# Fitting a helical minibinder to a Nudix hydrolase

A lone arginine stands beside the largely hydrophobic strands of our site, on a Nudix hydrolase domain-containing protein from Candidatus Paceibacterota. Every structure and outcome here was computed, and none was measured.

Our target: MATNLPKQKTLIRPGVKALIVHQNKVLVIKEHVIKNGKTVDVNDFPGGGIEFGESLRETLIREVKEEVGLDINIKQVVGAWDFVMGELEHELPEKCGVQIVCIGYECSLKTKQKIDTTKNPAKEDIFEAKWYSKEELLANNGKMFGHPGMIEAIKKLNI

Our starting binder, 64 residues with two helices: MEEFEDFSFMSAAELRPLLQQLIRELQEAIRSGNSEEAERVLRLIAQAVRAYNRQAERERRRER

This is the structural model for those sequences.
């Protein structure tokens, strides 16, 4: 039991993610994150944390536009997942850190559009956005993604 | 059936197991294909998280 912990960040952050489908492919972003003091690349879907005063769907539409420059239609929830984010090692519930709890929505493009990641918020380090087939995403037991819930969401897509 | 939860009267210690339960309910709604329920439960999680963060910060300030 820790007796003299520093200030802690938010322990749980709810969020929303877009599995955007276009021509039977899904958009995947890559971003730099710091893990155990090292920069690593991770694959993720566009989206972000829920803000006070926004509905879940409003948050998703805004985050997708900010991160990848796309206007989307939201179809349905296809999955949920959670993971621990941050440099701090921790054991729940006694350690500090941030646990992200997300739902994923199947989405489509409103119109033909070009991806634009050059306008994303400065605190997000997205450096690539690319379309992948379902087969590519599920290859090697879904090794691209770090969470089984993301893999299950991909499997539920209507593609 | 509408659910109304008043999280303002719960301590951080009380809210933590509630959040864990809500996460399990979210996963169940997803597994059953109930998108409306999944969205409802995530909104409850967001409300409970907001209450949790406020209570934890209040407790930390008093210890200074």
């Amino acid at each position: 039991m820790a007796t003299n912990l520093p200030k802690q960040k938010t322990l749980i952050r709810p969020g929303v993610k877009a599995l955007i489908v276009h021509q039977n492919k899904v958009l995947v972003i890559k971003e730099h994150v710091i893990k155990n003091g090292k920069t690593v690349d991770v694959n993720d879907f566009p989206g972000g944390g829920i803000e006070f005063g926004e509905s879940l769907r409003e948050t998703l539409i805004r985050e997708v536009k900010e991160e990848v420059g796309l206007d989307i239609n939201i179809k349905q929830v296809v999955g949920a997942w959670d993971f621990v984010m941050g440099e701090l090692e921790h054991e729940l519930p006694e350690k500090c850190g941030v646990q992200i709890v997300c739902i994923g929505y199947e989405c489509s493009l409103k119109t033909k559009q070009k991806i634009d990641t050059t306008k994303n918020p400065a605190k997000e380090d997205i450096f690539e956005a690319k379309w992948y087939s379902k087969e590519e995403l599920l290859a090697n037991n879904g090794k691209m993604f770090g969470h089984p819930g993301m893999i299950e969401a991909i499997k539920k897509l209507n593609i | 059936m509408e659910e109304f939860e008043d999280f303002s009267f719960m301590s951080a210690a009380e809210l933590r197991p509630l959040l864990q339960q809500l996460i399990r309910e979210l996963q169940e709604a997803i597994r059953s294909g109930n998108s409306e329920e999944a969205e409802r439960v995530l909104r409850l999680i967001a409300q409970a998280v907001r209450a949790y963060n406020r209570q934890a910060e209040r407790e930390r300030r008093r210890e200074r």

Each round mutated the baseline, the best binder so far. Mutated residues are always the binder's, and the partners they touch are the target's.

## Round 1: Y52L and R60E

We began on the second helix, where Tyr52 had no steady contact and Arg60 grazed the target's Lys7 and Gln8. The sequence containing Y52L and R60E was predicted to bind more loosely. No reliable pose emerged, and such faint original contacts offered no explanation.

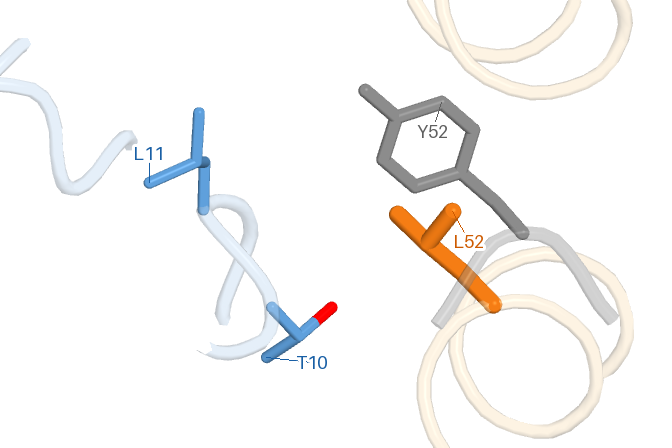
Y52L near the target's Thr10 and Leu11, with the old side chain gray, the new one orange and target residues blue. Throughout, dashed lines are the polar contacts of just the one model drawn; the text goes by what most predictions agree on, which may be fewer bonds.

## Round 2: S35W and N53K

Ser35, on the second helix, touched Val77 and hydrogen-bonded to its backbone, while Asn53 brushed Leu11. These mutations were expected to weaken binding. The binder could not be placed with confidence; perhaps tryptophan was too bulky for the serine's niche.

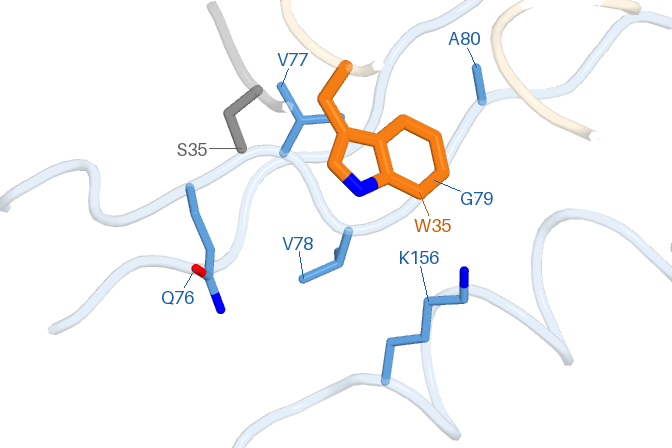
S35W near the target's Gln76, Val77 and Val78.

## Round 3: I30F and R64F

On the first helix, Ile30 lay against Val77, Gly79 and Ala80, with a backbone hydrogen bond to Lys156. The terminal Arg64 had no lasting partner. This binder was a weaker predicted hit than the baseline. Its pose was uncertain, though a ring might have crowded that stretch of strand.

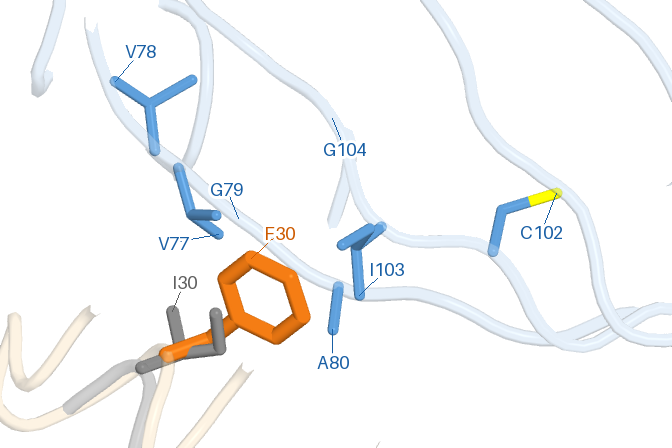
I30F, overlaid on the earlier pose, near the target's Val77, Gly79 and Ala80.

## Round 4: I30S and E39Y

Ile30 was mutated again, alongside Glu39 on the second helix. That glutamate touched Leu56 and Tyr105, hydrogen-bonded to the tyrosine and formed a salt bridge with Arg57. Edited this way, the binder was predicted to hold less strongly. We had no trustworthy pose, but losing either hydrophobic bulk or the charge pair could have hurt.

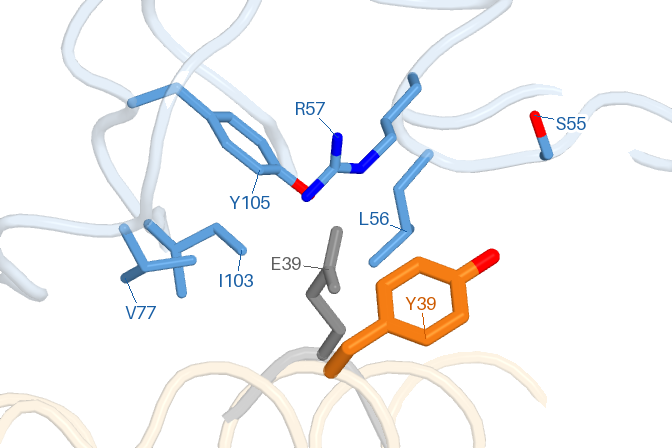
E39Y, overlaid on the earlier pose, near the target's Leu56, Arg57 and Tyr105.

## Round 5: L42F and R60W

Leu42, on the second helix, sat among Pro14, Ile50, Leu56 and Ile103; Arg60 only skimmed the target. The sequence containing both mutations was predicted to bind far more tightly and became the baseline.

Phe42 kept those partners and added Val101 and Cys102, apparently filling the hydrophobic pocket better. Trp60 lay along Gln8 and Lys9 and hydrogen-bonded to the Lys7 backbone. The binder's Tyr52 and Asn53 also settled against the target. We could not divide the credit.

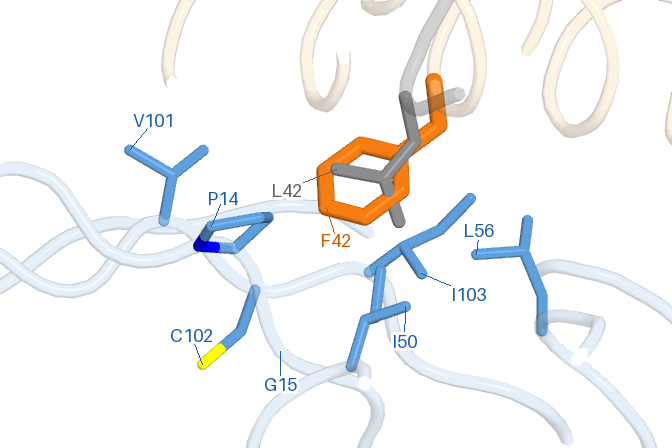
L42F among the target's Pro14, Ile50, Leu56, Val101, Cys102 and Ile103.

## Round 6: F42L and W60Y

Phe42, in its pocket, reverted to leucine, and Trp60, along Lys7 to Lys9, became tyrosine. The pair was expected to weaken binding greatly. No dependable pose remained, suggesting that these smaller side chains together could not replace the previous packing.

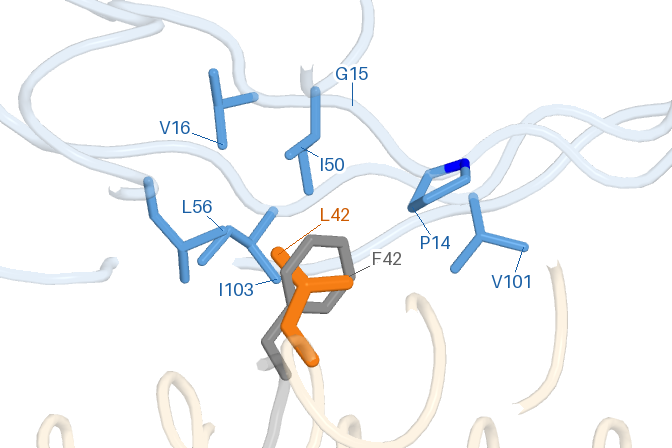
F42L among the target's Pro14, Leu56, Val101 and Ile103.

## Round 7: V49F and R64Y

Val49, on the second helix, rested on Ile12, and Arg64 was still unengaged. The resulting binder was a weaker predicted hit. Yet Phe49 added Val101 and Tyr64 reached Pro6, so the contacts did not explain the loss.

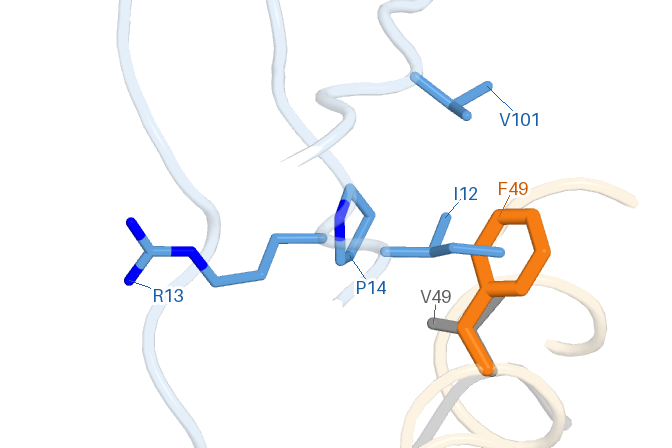
V49F near the target's Ile12, Pro14 and Val101.

## Round 8: N53L and W60E

Asn53 now touched Leu11 and hydrogen-bonded to the Ile12 backbone, while Trp60 covered Lys7 to Lys9. With these mutations, the model had the binder holding far less strongly.

The pose shifted: Leu53 hardly reached Ile12, Glu60 touched only Lys9, and the binder's Tyr52 left Ile12. Leucine's side chain cannot hydrogen-bond, which plausibly contributed.

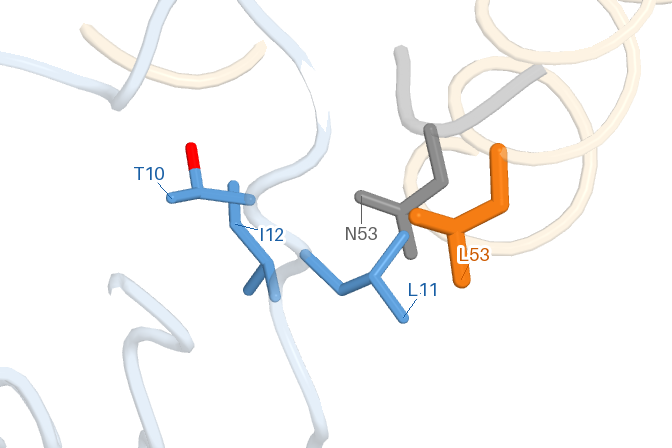
N53L near the target's Thr10, Leu11 and Ile12.

## Round 9: L19Y and S35T

Leu19, on the first helix, had no steady partner in this baseline; Ser35 touched Gln76 and bonded to the Val77 backbone. The new sequence was predicted to bind more tightly, and we carried both mutations forward.

Tyr19 reached Ile12, while Thr35 kept the serine's interactions and also packed against Val77. Either the longer ring or the extra methyl group could have helped.

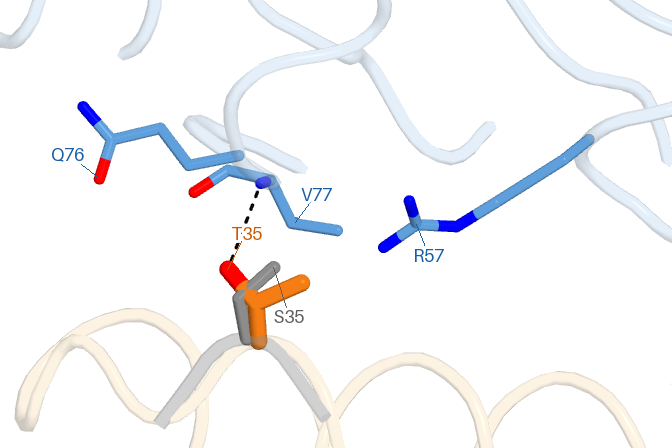
S35T near the target's Gln76 and Val77.

## Round 10: I23L and R31Y

On the first helix, Ile23 just brushed Val101, and Arg31 did the same to Lys156. These mutations were expected to leave binding about as it was, so the baseline stayed. Both replacements remained at the fringe, which probably explained the tie.

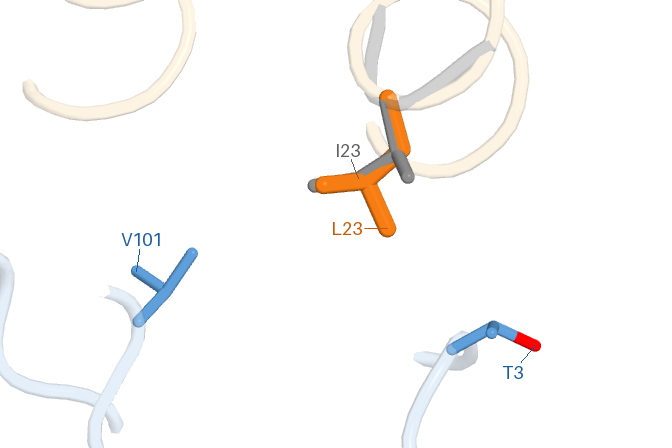
I23L near the target's Thr3 and Val101.

## Round 11: F42I and V49A

Phe42 reached across its pocket from Pro14 to Ile103, and Val49 lay on Ile12. This binder came out as a weaker predicted hit.

Ile42 kept Leu56 and Ile103 and gained Val77, but lost the rest of the pocket. Ala49 touched Ile12 and Pro14. The pose moved, and the binder's Thr35 lost its hydrogen bond. Smaller side chains may have seated the helix less well.

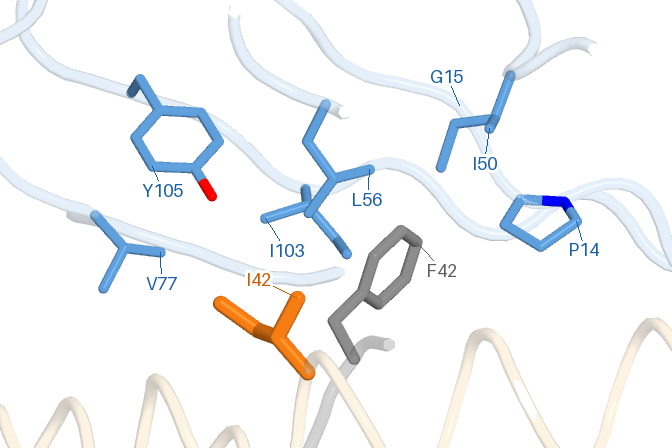
F42I among the target's Pro14, Leu56, Val77 and Ile103.

## Round 12: E39D and N53S

Glu39 held Leu56, Arg57 and Tyr105; Asn53 held Leu11 and the Ile12 backbone. Once both were shortened, the binder was predicted to hold far less strongly.

Ser53 preserved its contacts. Asp39 kept the salt bridge and hydrogen bond but stopped packing against Leu56 and Tyr105, hinting that glutamate's length mattered as well as its charge.

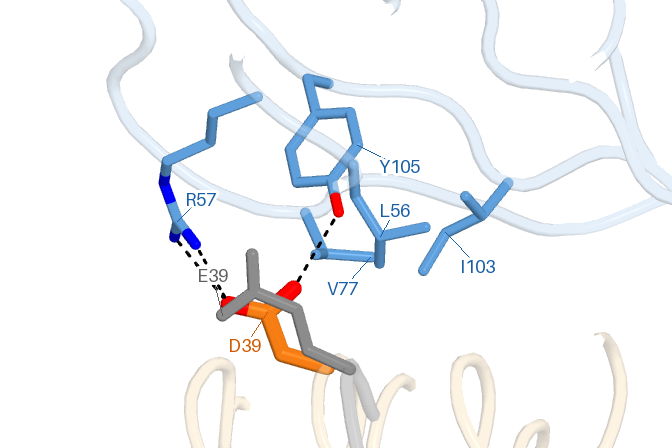
E39D near the target's Leu56, Arg57 and Tyr105.

## Round 13: L26S and E39K

Leu26, on the first helix, rested on Ala80, and Glu39 paired with Arg57. The sequence containing L26S and E39K bound far more loosely in the prediction.

Ser26 scarcely reached Ala80, Lys39 touched only Val77, and the binder's Thr35 and Ala38 lost contacts. Repulsion from Arg57 and reduced hydrophobic packing were both plausible causes.

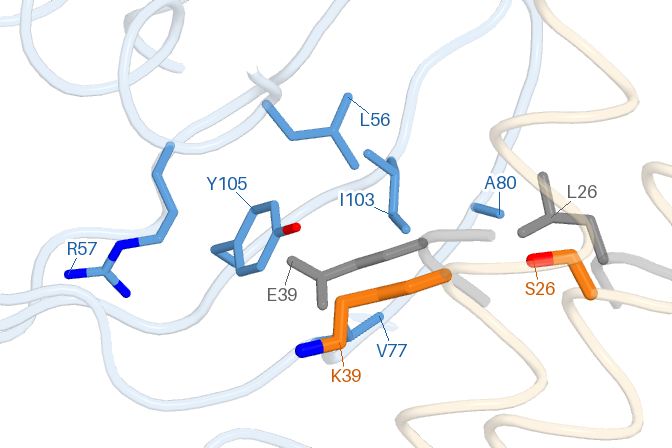
E39K and L26S near the target's Leu56, Arg57, Val77, Ala80 and Tyr105.

## Round 14: E39I and E57Q

Two salt bridges were involved: the binder's Glu39 with the target's Arg57, and the binder's Glu57 with the target's Lys9. The mutations were expected to weaken binding.

In a shifted pose, Ile39 still packed against Leu56 and Tyr105, and Gln57 touched Leu11. Both bridges and the hydrogen bond to Tyr105 were gone, and packing apparently could not compensate.

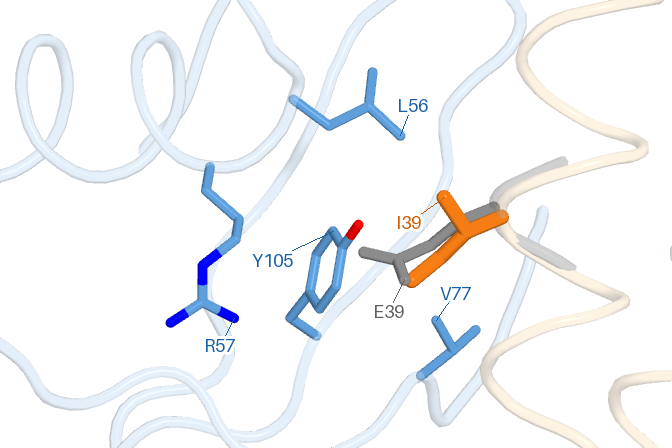
E39I near the target's Leu56, Arg57 and Tyr105.

## Round 15: A46Y and W60D

Ala46, on the second helix, touched Pro14, and Trp60 lay along Lys7 to Lys9. This binder was a comparable predicted hit and did not replace the baseline.

Tyr46 added Ile50, while Asp60 traded the ring's packing for a salt bridge with Lys9. Gains and losses may have cancelled.

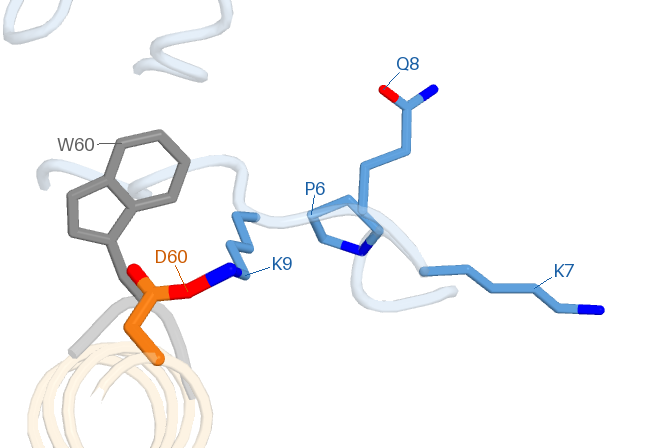
W60D near the target's Lys7, Gln8 and Lys9.

## Round 16: F42M and W60R

Phe42 occupied the pocket, and Trp60 again covered Lys7 to Lys9. With both replaced, the binder was predicted to hold about as strongly, and the baseline stood.

The pose shifted. Met42 retained Pro14, Leu56, Cys102 and Ile103, and Arg60 hydrogen-bonded to the Lys9 backbone. Long, flexible methionine seemed able to do much of the ring's job.

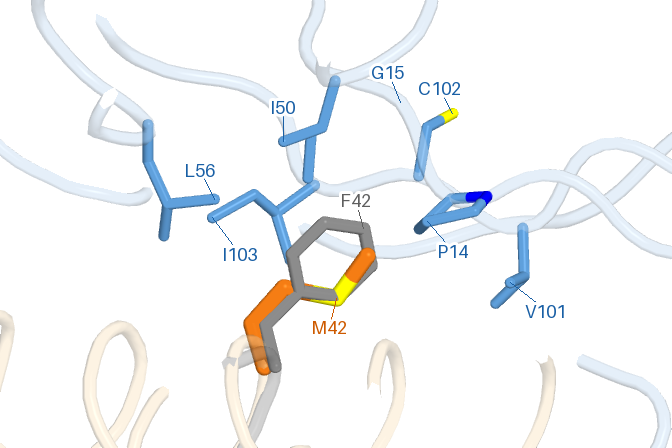
F42M among the target's Pro14, Leu56, Cys102 and Ile103.

## Round 17: I23F and A56S

Ile23 only grazed Val101, as Ala56, on the second helix, did Thr10. The sequence containing both mutations was predicted to bind more tightly and became the baseline.

Phe23 spread across Ala80, Trp81, Asp82 and Val101, apparently spanning a gap that isoleucine and leucine had left. Ser56 hydrogen-bonded to both the side chain and backbone of Thr10. The binder's Tyr19 also gained Val101 and a hydrogen bond to Asp82. Either mutation could have driven the improvement.

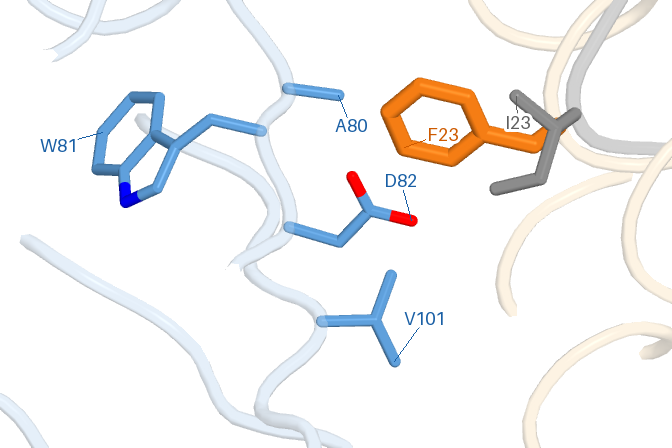
I23F near the target's Ala80, Trp81, Asp82 and Val101.

## What this target wants

The best design carried L19Y, I23F, S35T, L42F, A56S and R60W. It had a confidently modelled interface and was predicted to bind far better than the start.

Its sequence: MEEFEDFSFMSAAELRPLYQQLFRELQEAIRSGNTEEAERVFRLIAQAVRAYNRQSEREWRRER

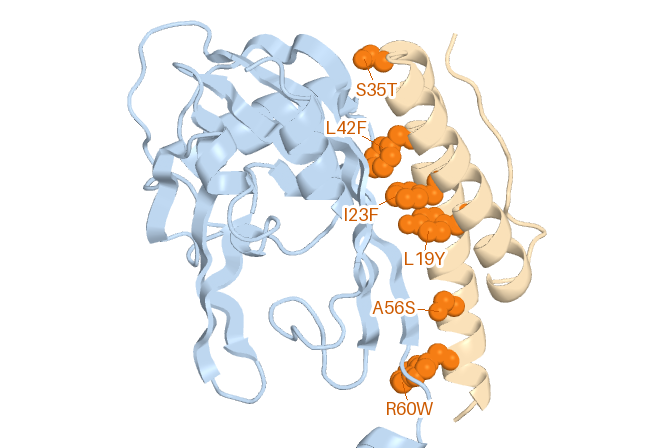
The final complex, with the target pale blue, the binder pale orange and side chains that differ from the start as orange spheres.

Mutations always came in pairs, so the lessons for single positions are inferences. The predictions favored a large hydrophobic residue at binder position 42, phenylalanine or perhaps methionine, in the target's pocket between Pro14, Leu56 and Ile103. They favored aromatic rings at 19 and 23 over the target's Val101, with Leu26 and Ile30 covering the strand around its Ala80.

Around that core, they favored glutamate at 39, which both paired with the target's Arg57 and packed beside it. The binder's Thr35, Asn53 and Ser56 supplied compact hydrogen bonds to the target's backbone, and its Glu57 met the target's Lys9. Tryptophan served at 60, although aspartate and arginine appeared in comparable designs.

The predictions discouraged replacing Glu39, Ile30 or Asn53, putting leucine or isoleucine at 42, and adding bulky rings at 35 or 49. Extra contacts alone did not guarantee better predicted binding.